# Designing a minibinder for 4'-phosphopantetheinyl transferase

The target is 4'-phosphopantetheinyl transferase from Oscillatoriales.

Target sequence: MNLIWNFPSTEYNLVPDEVQVWLAEFGELSEKLHEFKQILSPDERERANRYRQQRDHVRFIVARGVLRIILASYLGLSPPELEFNYSERGKPKLKKNVTEIEFNVSHSEDKALFAIALNRQVGIDIELIRPMEVLQLAKRFFRESEYLFLSALEGREKVRAFFQLWTAKEAYLKATGEGLAGLETVEISLSELESMQKLVVQGKGCSWMLQSLDLGNNYCAAIAVEGEEYKIKCWQFLS

Starting binder: MDEYLDILEEVFDEDMAALIVEFLEEILSDYSEAAYDYAEEIVYDTIDELKEAGYDVDESEIFMVVKQVIYRFQD

Folding the sequences together gives this model.
């Protein structure tokens, strides 16, 4: 199944059997840094000012501003009107979540992904594919079957396969909230993941569905969704 | 964080792993509100800290391994 990334119009109402994913590109959006900064709450602006690098400062502001715009559109609010509660560990949740929206965010280099669902836990992960020695990490963190599969690959195929597994496992961990156990307890069929089919895995007493997202040759990305079958819609964010 | 020190020592030398843990404990007290969603920024800060301490780092390896530690940091 090939995913199509559309420009939104008025069709992003969220329904229970649907997951919506937004793609934002930092290069184009960073030109509107000031506008995004005005959307942020005072505490978010203070947090942005703690980043050491200007690039990370810009990325935080843009990503949080985009998140506020996206969530506000589903809720019929203006972006500054959104209020978040934070857990003791600081994960944001909507303060008034009467619609039971679940969301998760990930960004890497020039891209950010935002996953939105109703009453379903969701995790999303994106990684720029980096030239690196992947087998040592795979041996330590992946299951033996996954390691052996990677060992049979060469060059760029090996590295891409590593990131495909990595992003799928990361998305799963973010969706389930599992820390230490997730990488070692979930086994992923790389051949099914490469076909962008939905994989069913079991964990935390229920089913989870994993799916790779196609973002071109330089990135790997995946989404994990609680429960059973869903329809996916993919949007490109434009400011 | 002792559990994460063992994991880091499997990839990095003992002194480097200890510095990573010390830094993550410090910075996560400041970033705790967004650690799970903004791990990349914390990793970039970790890389900078290691370079300032004089280590010649493989940024890709740091990025992947330390991000795992941050993601698993729940206590």
């Amino acid at each position: 199944m090939n995913l199509i990334w559309n420009f939104p119009s008025t069709e992003y109402n969220l329904v229970p059997d649907e997951v919506q994913v937004w793609l934002a590109e930092f290069g184009e959006l960073s030109e509107k840094l000031h506008e995004f900064k005005q959307i942020l709450s005072p505490d978010e602006r203070e947090r942005a000012n703690r980043y050491r690098q200007q690039r990370d400062h810009v990325r935080f502001i843009v990503a949080r501003g985009v998140l506020r715009i996206i969530l506000a559109s589903y809720l019929g609010l203006s972006p500054p009107e959104l209020e978040f509660n934070y857990s003791e560990r600081g994960k944001p949740k909507l303060k008034k979540n009467v619609t039971e929206i679940e969301f998760n965010v990930s960004h890497s280099e020039d891209k950010a992904l935002f996953a939105i669902a109703l009453n379903r836990q969701v995790g999303i992960d994106i990684e720029l594919i980096r030239p690196m020695e992947v087998l040592q990490l795979a041996k330590r963190f992946f299951r033996e079957s996954e390691y052996l599969f990677l060992s049979a690959l060469e060059g760029r195929e090996k590295v891409r396969a590593f990131f495909q597994l990595w992003t799928a496992k990361e998305a799963y961990l973010k969706a389930t909230g599992e820390g230490l156990a997730g990488l070692e307890t979930v086994e992923i069929s790389l051949s099914e993941l490469e076909s962008m089919q939905k994989l069913v895995v079991q964990g935390k007493g229920c089913s989870w569905m994993l799916q790779s997202l196609d973002l071109g040759n330089n990135y790997c990305a995946a989404i994990a969704v609680e429960g059973e079958e869903y329809k996916i819609k993919c949007w490109q964010f434009l400011s | 964080m002792d559990e994460y020190l063992d994991i880091l020592e499997e990839v990095f030398d003992e002194d480097m792993a200890a510095l990573i843990v010390e830094f993550l404990e410090e910075i996560l007290s400041d970033y705790s509100e967004a650690a799970y969603d903004y791990a990349e920024e914390i990793v970039y800060d970790t890389i900078d800290e290691l370079k300032e301490a004089g280590y010649d780092v493989d940024e890709s390896e740091i990025f992947m391994v330390v991000k795992q530690v941050i993601y698993r940091f729940q206590d």

All structures and outcomes here are computed predictions, untested by experiment.

## Helix 1

Q: Does p.Val11Ile compromise binding relative to the starting design?

A: No, it is a predicted improvement and becomes the current lead. The starting binder cannot be placed reliably on the target, whereas this one settles with its Ile11 against target Phe141. Isoleucine's extra carbon probably helps it reach that hydrophobic ring.

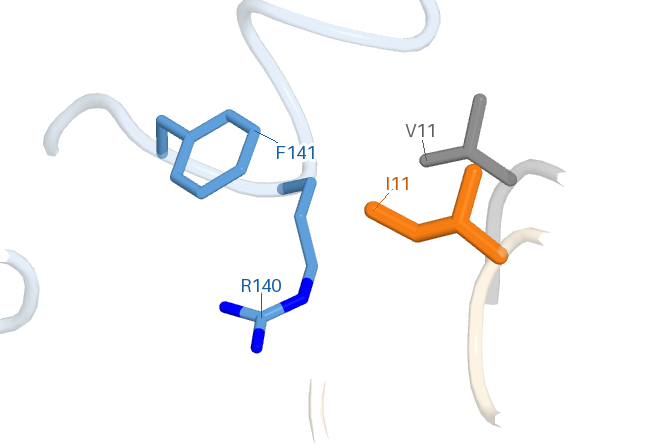
The p.Val11Ile site, with the old side chain gray, the new one orange, and target Arg140 and Phe141 blue. The close-ups each come from a single predicted structure, whose polar contacts are dashed; only those that persist from model to model count as bonds in the text.

## Helices 3 and 4 and the tail

Q: In which direction do p.Glu40Leu and p.Gln74Thr shift affinity?

A: Sharply downward, by prediction, so the current lead stays. Binder Glu40 in helix 3 forms a salt bridge with target Arg130 and a hydrogen bond to the backbone of target Glu109, while Gln74 in the binder's tail rests against target Arg89. The variant has no dependable placement. Leucine cannot make glutamate's polar bonds, but either mutation could be responsible.

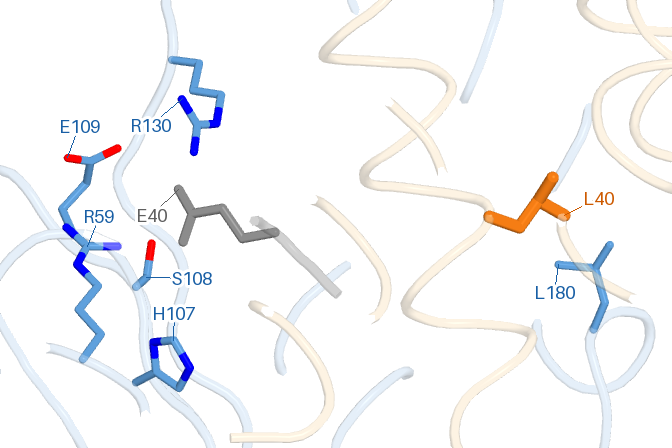
The p.Glu40Leu mutation laid onto the earlier pose, with target Ser108, Glu109 and Arg130.

Q: If the binder carried p.Gln74Glu alone, would binding get stronger?

A: Yes, it is predicted to strengthen, and the mutation is kept. Binder residue 74 leaves target Arg89 and lies near the like-charged target Glu88, which hardly explains a gain. However, the pose shifts: binder Ile11 reaches target Arg140, and binder Glu33 trades its salt bridge with target Arg47 for backbone hydrogen bonds with target Glu88 and Gly90. The benefit may lie in this repositioning.

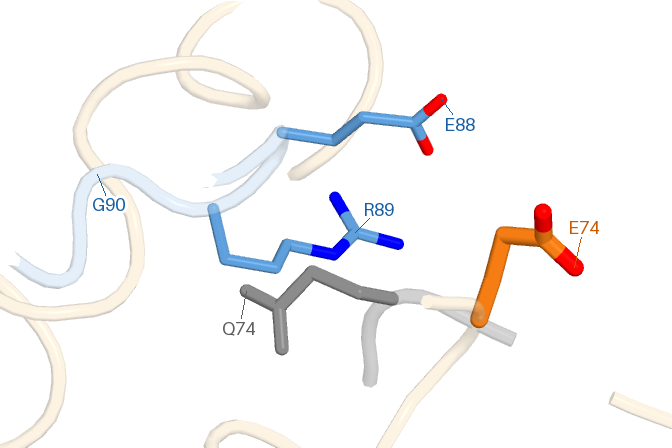
The p.Gln74Glu site with target Glu88, Arg89 and Gly90.

Q: Is binding preserved, improved or reduced following p.Glu33Asp, p.Tyr38Phe, p.Val65Ala and p.Val69Lys?

A: Greatly reduced in the prediction, so none is kept. In the current lead, Glu33 bonds to the target's backbone, and Tyr38 lies against target Arg47, Arg50 and Tyr51, hydrogen-bonding to the Arg47 backbone. In helix 4, binder Val65 meets target Leu137 and Phe141, and binder Val69 grazes target Leu180. The variant finds no reliable pose. Losing tyrosine's hydroxyl, shrinking a hydrophobic side chain or putting a charge beside leucine could each contribute.

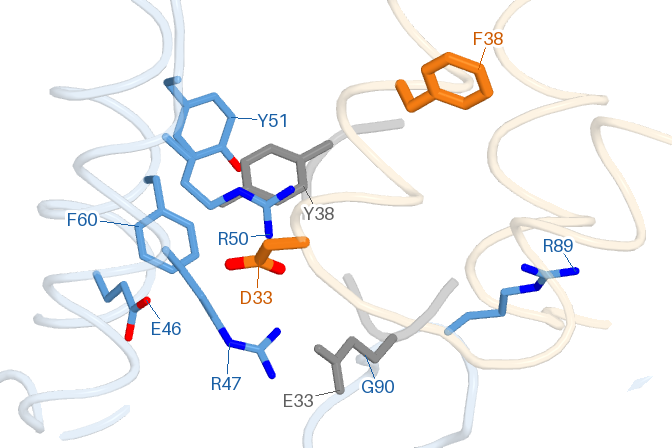
The p.Glu33Asp and p.Tyr38Phe mutations laid onto the earlier pose, with target Arg47, Arg50, Tyr51 and Gly90.

Q: Would a design with p.Tyr4Asn, p.Asp45Asn, p.Ser60Ala and p.Phe73Asp outcompete the current lead?

A: No, it is expected to lose heavily and is dropped. In the current lead, Tyr4 contacts target Leu180, Asp45 pairs with target Arg52, Ser60 meets target Arg130 and Met132, and Phe73 leans on target Arg89. The variant's placement is uncertain. Removing aromatic rings and a charge partner seems costly, though the effects cannot be separated.

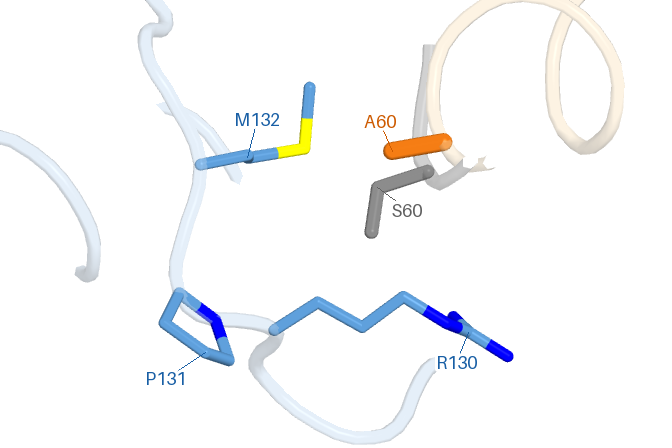
The p.Ser60Ala mutation laid onto the earlier pose, with target Arg130, Pro131 and Met132.

## The start of helix 3

Q: Does p.Ala35Ile compromise binding relative to the current lead?

A: Yes, modelled binding weakens, so alanine stays. Either residue touches target Arg89 and shares a backbone hydrogen bond with it. But the pose shifts: binder Glu33 loses its backbone bonds to target Glu88 and Gly90, and binder Ile7 leaves target Phe141. The bulkier side chain may force this move, which a new salt bridge from binder Asp30 to target Arg52 apparently cannot offset.

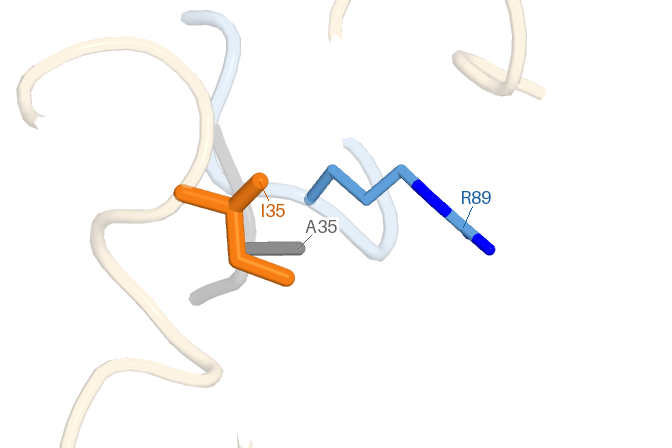
The p.Ala35Ile site with target Arg89.

Q: Which way does p.Ser32Ala move affinity?

A: Downward, the prediction says, and serine is retained. Both residues only brush target Glu88, Arg89 and Gly90, with alanine also grazing target Arg47. The binder shifts and gains contacts elsewhere, but its Glu33 again loses those backbone bonds and its Asp37 loses a salt bridge with target Arg47. Serine may help position the helix indirectly.

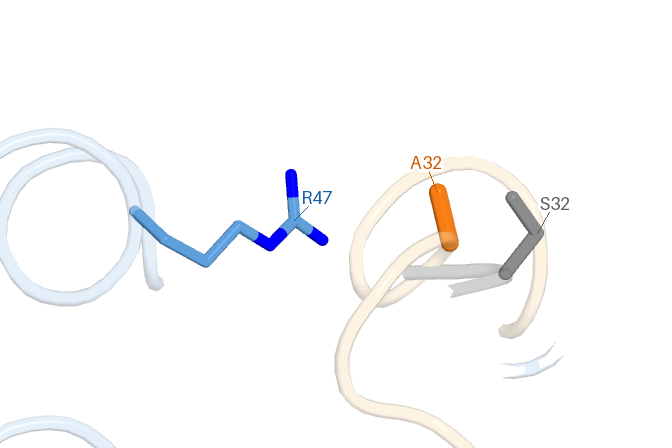
The p.Ser32Ala site with target Arg47, the old binder laid onto the new pose.

## Helices 1 and 4

Q: If the binder carried p.Glu10Asp and p.Arg72His, would it bind more strongly?

A: Yes, computed binding strengthens, and both carry forward. Binder Glu10 scarcely reaches target Arg140, whereas the shorter Asp10 sits against it in a salt bridge. Binder His72 replaces arginine's salt bridge to target Glu170 with a hydrogen bond, keeping contact with target Leu173 and Gly179 and a hydrogen bond to the target's Glu178 backbone. Either mutation, or both, may supply the gain.

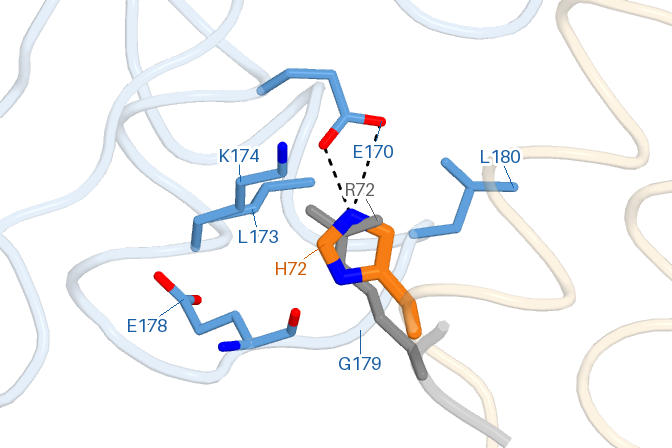
The p.Arg72His site with target Glu170, Leu173, Glu178 and Gly179.

## Along helix 3

Q: Is binding preserved, improved or reduced following p.Ser32Asn?

A: Roughly preserved in the prediction, and the current lead stands. Binder Ser32 skims target Glu88 through Gly90, while Asn32 makes no lasting contact. Since alanine fares worse, polarity may matter more here than touching the target.

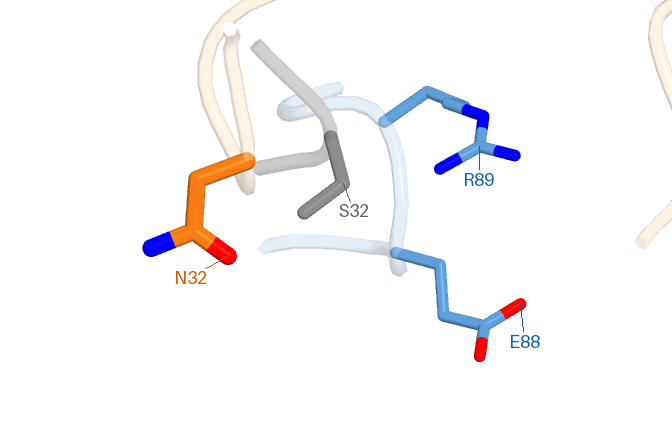
The p.Ser32Asn site with target Glu88 and Arg89.

Q: Would the p.Glu41Gln variant outcompete the current lead?

A: Yes, it is predicted to, and it takes over. Binder Glu41 forms a salt bridge with target Arg52 but also lies near the negative target Asp56. Gln41 gives up the bridge while still touching target Tyr51 and Arg52 and hydrogen-bonding to the latter's backbone. Relief from repulsion plausibly outweighs the lost attraction.

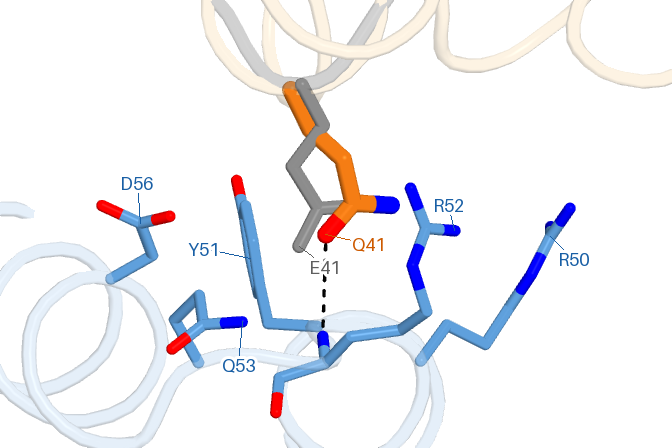
The p.Glu41Gln site with target Tyr51, Arg52 and Asp56.

Q: Does p.Ala34Thr compromise binding?

A: No, predicted binding about matches the current lead, which stays. Binder Ala34 lightly touches target Arg47, Arg89 and Gly90, and threonine adds only a glancing contact with target Arg50. This side chain seems too loosely engaged to matter much.

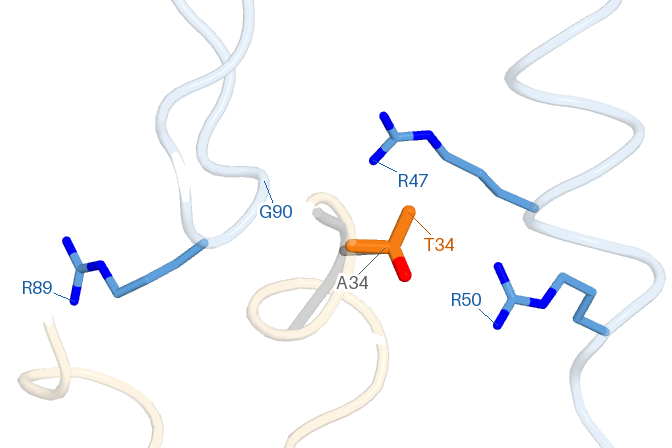
The p.Ala34Thr site with target Arg47, Arg50, Arg89 and Gly90.

## Around target Arg89, Arg130 and Glu170

Q: In which direction do p.Ala34Leu, p.Tyr36Glu, p.Ser60Asp and p.Phe73Trp shift affinity?

A: Upward; predicted affinity rises, and all four are kept. Binder Asp60 retains serine's contacts with target Arg130 and Met132 and adds a salt bridge to that arginine. Binder Glu36 loses tyrosine's packing against target Arg89 but keeps the backbone bond and stays beside target Lys91, whose charge may suit it. Binder Trp73 hydrogen-bonds to target Arg89 through its backbone, replacing phenylalanine's packing, and binder Leu34 remains peripheral. Elsewhere, binder Gln68 gains a hydrogen bond to target Trp166. The new salt bridge is an appealing explanation, but no mutation is isolated.

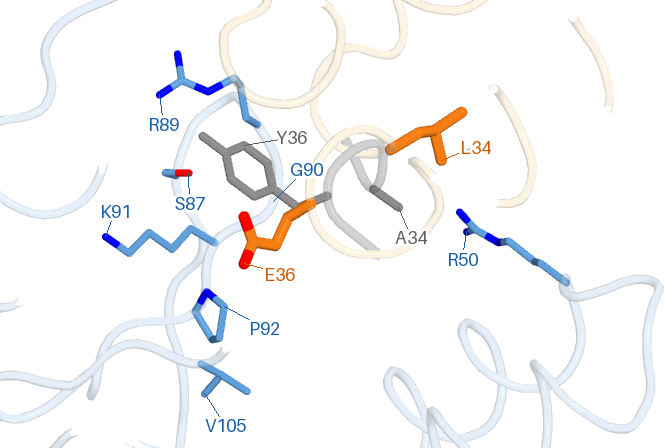
The p.Tyr36Glu and p.Ala34Leu sites with target Arg50, Arg89, Gly90 and Lys91.

Q: If the binder carried p.Glu33Gly and p.Leu34Thr, would binding get stronger?

A: No, modelled binding stays about the same, and neither is adopted. Binder Gly33 keeps the backbone hydrogen bond with target Glu88, which needs no side chain. Binder Thr34, like leucine, makes only faint contacts, including with target Arg50 and Arg89. Nearby gains and losses appear to cancel.

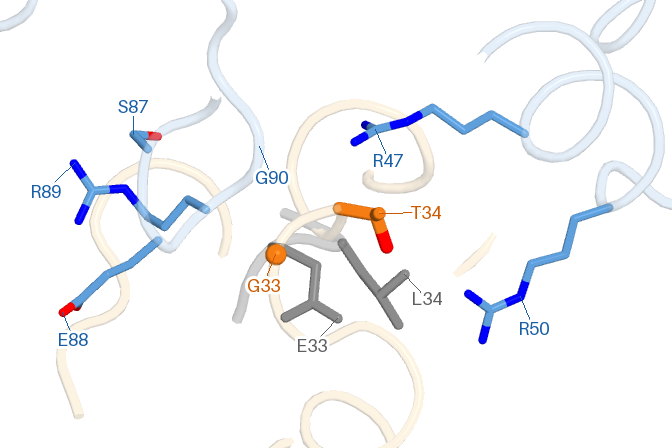
The p.Glu33Gly and p.Leu34Thr sites with target Arg47, Arg50, Glu88 and Arg89.

Q: Is binding preserved, improved or reduced following p.Trp73Tyr?

A: Reduced, by prediction, so tryptophan stays. The backbone hydrogen bond from binder Trp73 to target Arg89 gives way to a marginal contact, and binder Ser32 and Glu33 lose their bonds to the backbone of target Glu88. Tryptophan may seat the tail better, although phenylalanine can make the same bond in an earlier design.

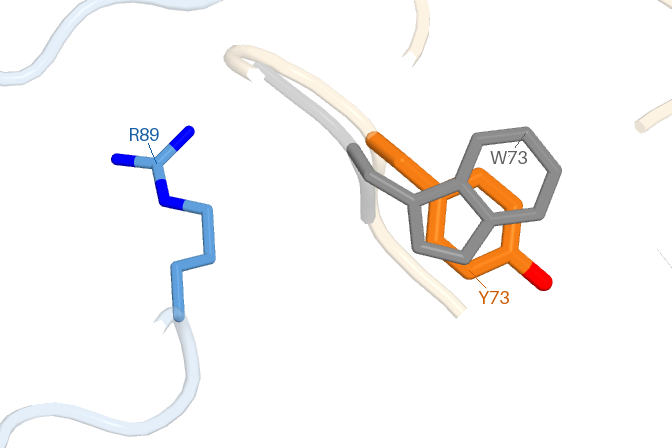
The p.Trp73Tyr site with target Arg89.

Q: Would a design with p.Asp45Asn, p.Asp60Asn, p.Tyr71Asp and p.His72Phe outcompete the current lead?

A: No, it is predicted to lose by a wide margin and is dropped. Binder Asn45 and Asn60 forfeit salt bridges with target Arg52 and Arg130, respectively. Binder Asp71 loses tyrosine's backbone bond to target Arg89 and brings negative charge near target Glu170. Binder Phe72 still lies against target Leu173 and Leu180 but lacks histidine's hydrogen bonds to target Glu170 and Glu178. Each may contribute.

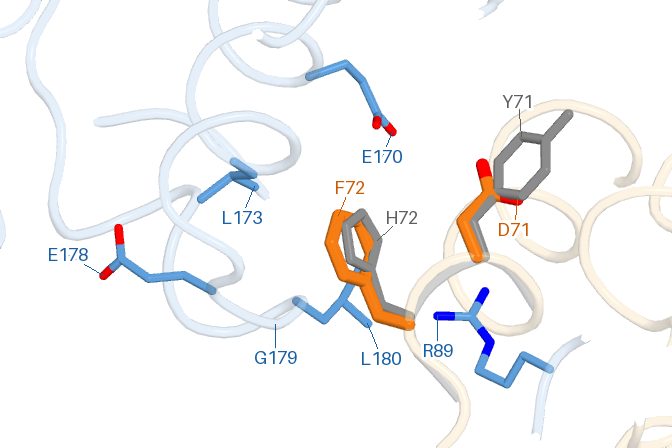
The p.His72Phe and p.Tyr71Asp sites with target Arg89, Glu170, Leu173, Glu178 and Leu180.

## The whole interface

The best design carries p.Glu10Asp, p.Val11Ile, p.Ala34Leu, p.Tyr36Glu, p.Glu41Gln, p.Ser60Asp, p.Arg72His, p.Phe73Trp and p.Gln74Glu. It is predicted to bind far better than the start, with a confidently modelled interface.

Final binder: MDEYLDILEDIFDEDMAALIVEFLEEILSDYSELAEDYAEQIVYDTIDELKEAGYDVDEDEIFMVVKQVIYHWED

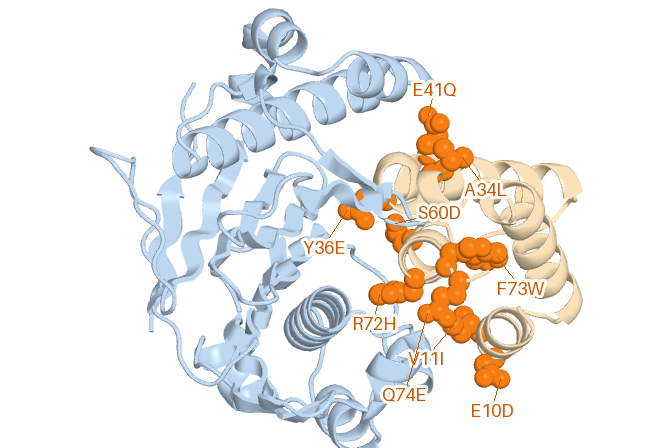
The final complex, with the target pale blue, the binder pale orange and side chains that differ from the start as orange spheres.

The predictions favor hydrophobic side chains facing target Leu137, Phe141, Trp166 and Leu180, supplied by binder Tyr4, Ile7, Ile11, Met64, Val65 and Val69. Of these, only Ile11 is tested alone.

They also favor acidic partners for the target's arginines: binder Asp10, Asp37, Asp45 and Asp60 pair with target Arg140, Arg47/Arg64, Arg52 and Arg130, respectively. Near target acids, uncharged hydrogen-bonding groups appear suitable, as with binder Gln41 near target Asp56, and binder Gln68 and His72 at target Glu170.

The target's Glu88–Arg89 loop is held largely through backbone bonds. Around it, the predictions favor a binder with a polar residue at 32, a small one at 35, tryptophan over tyrosine at 73 and glutamate over glutamine at 74, while 33 and 34 tolerate some variety. They argue against bulk at 35 and, less certainly because these mutations come in groups, against neutralizing binder Asp45 or Asp60, adding negative charge at 71, or stripping hydrogen-bonding groups from binder Tyr38 and His72.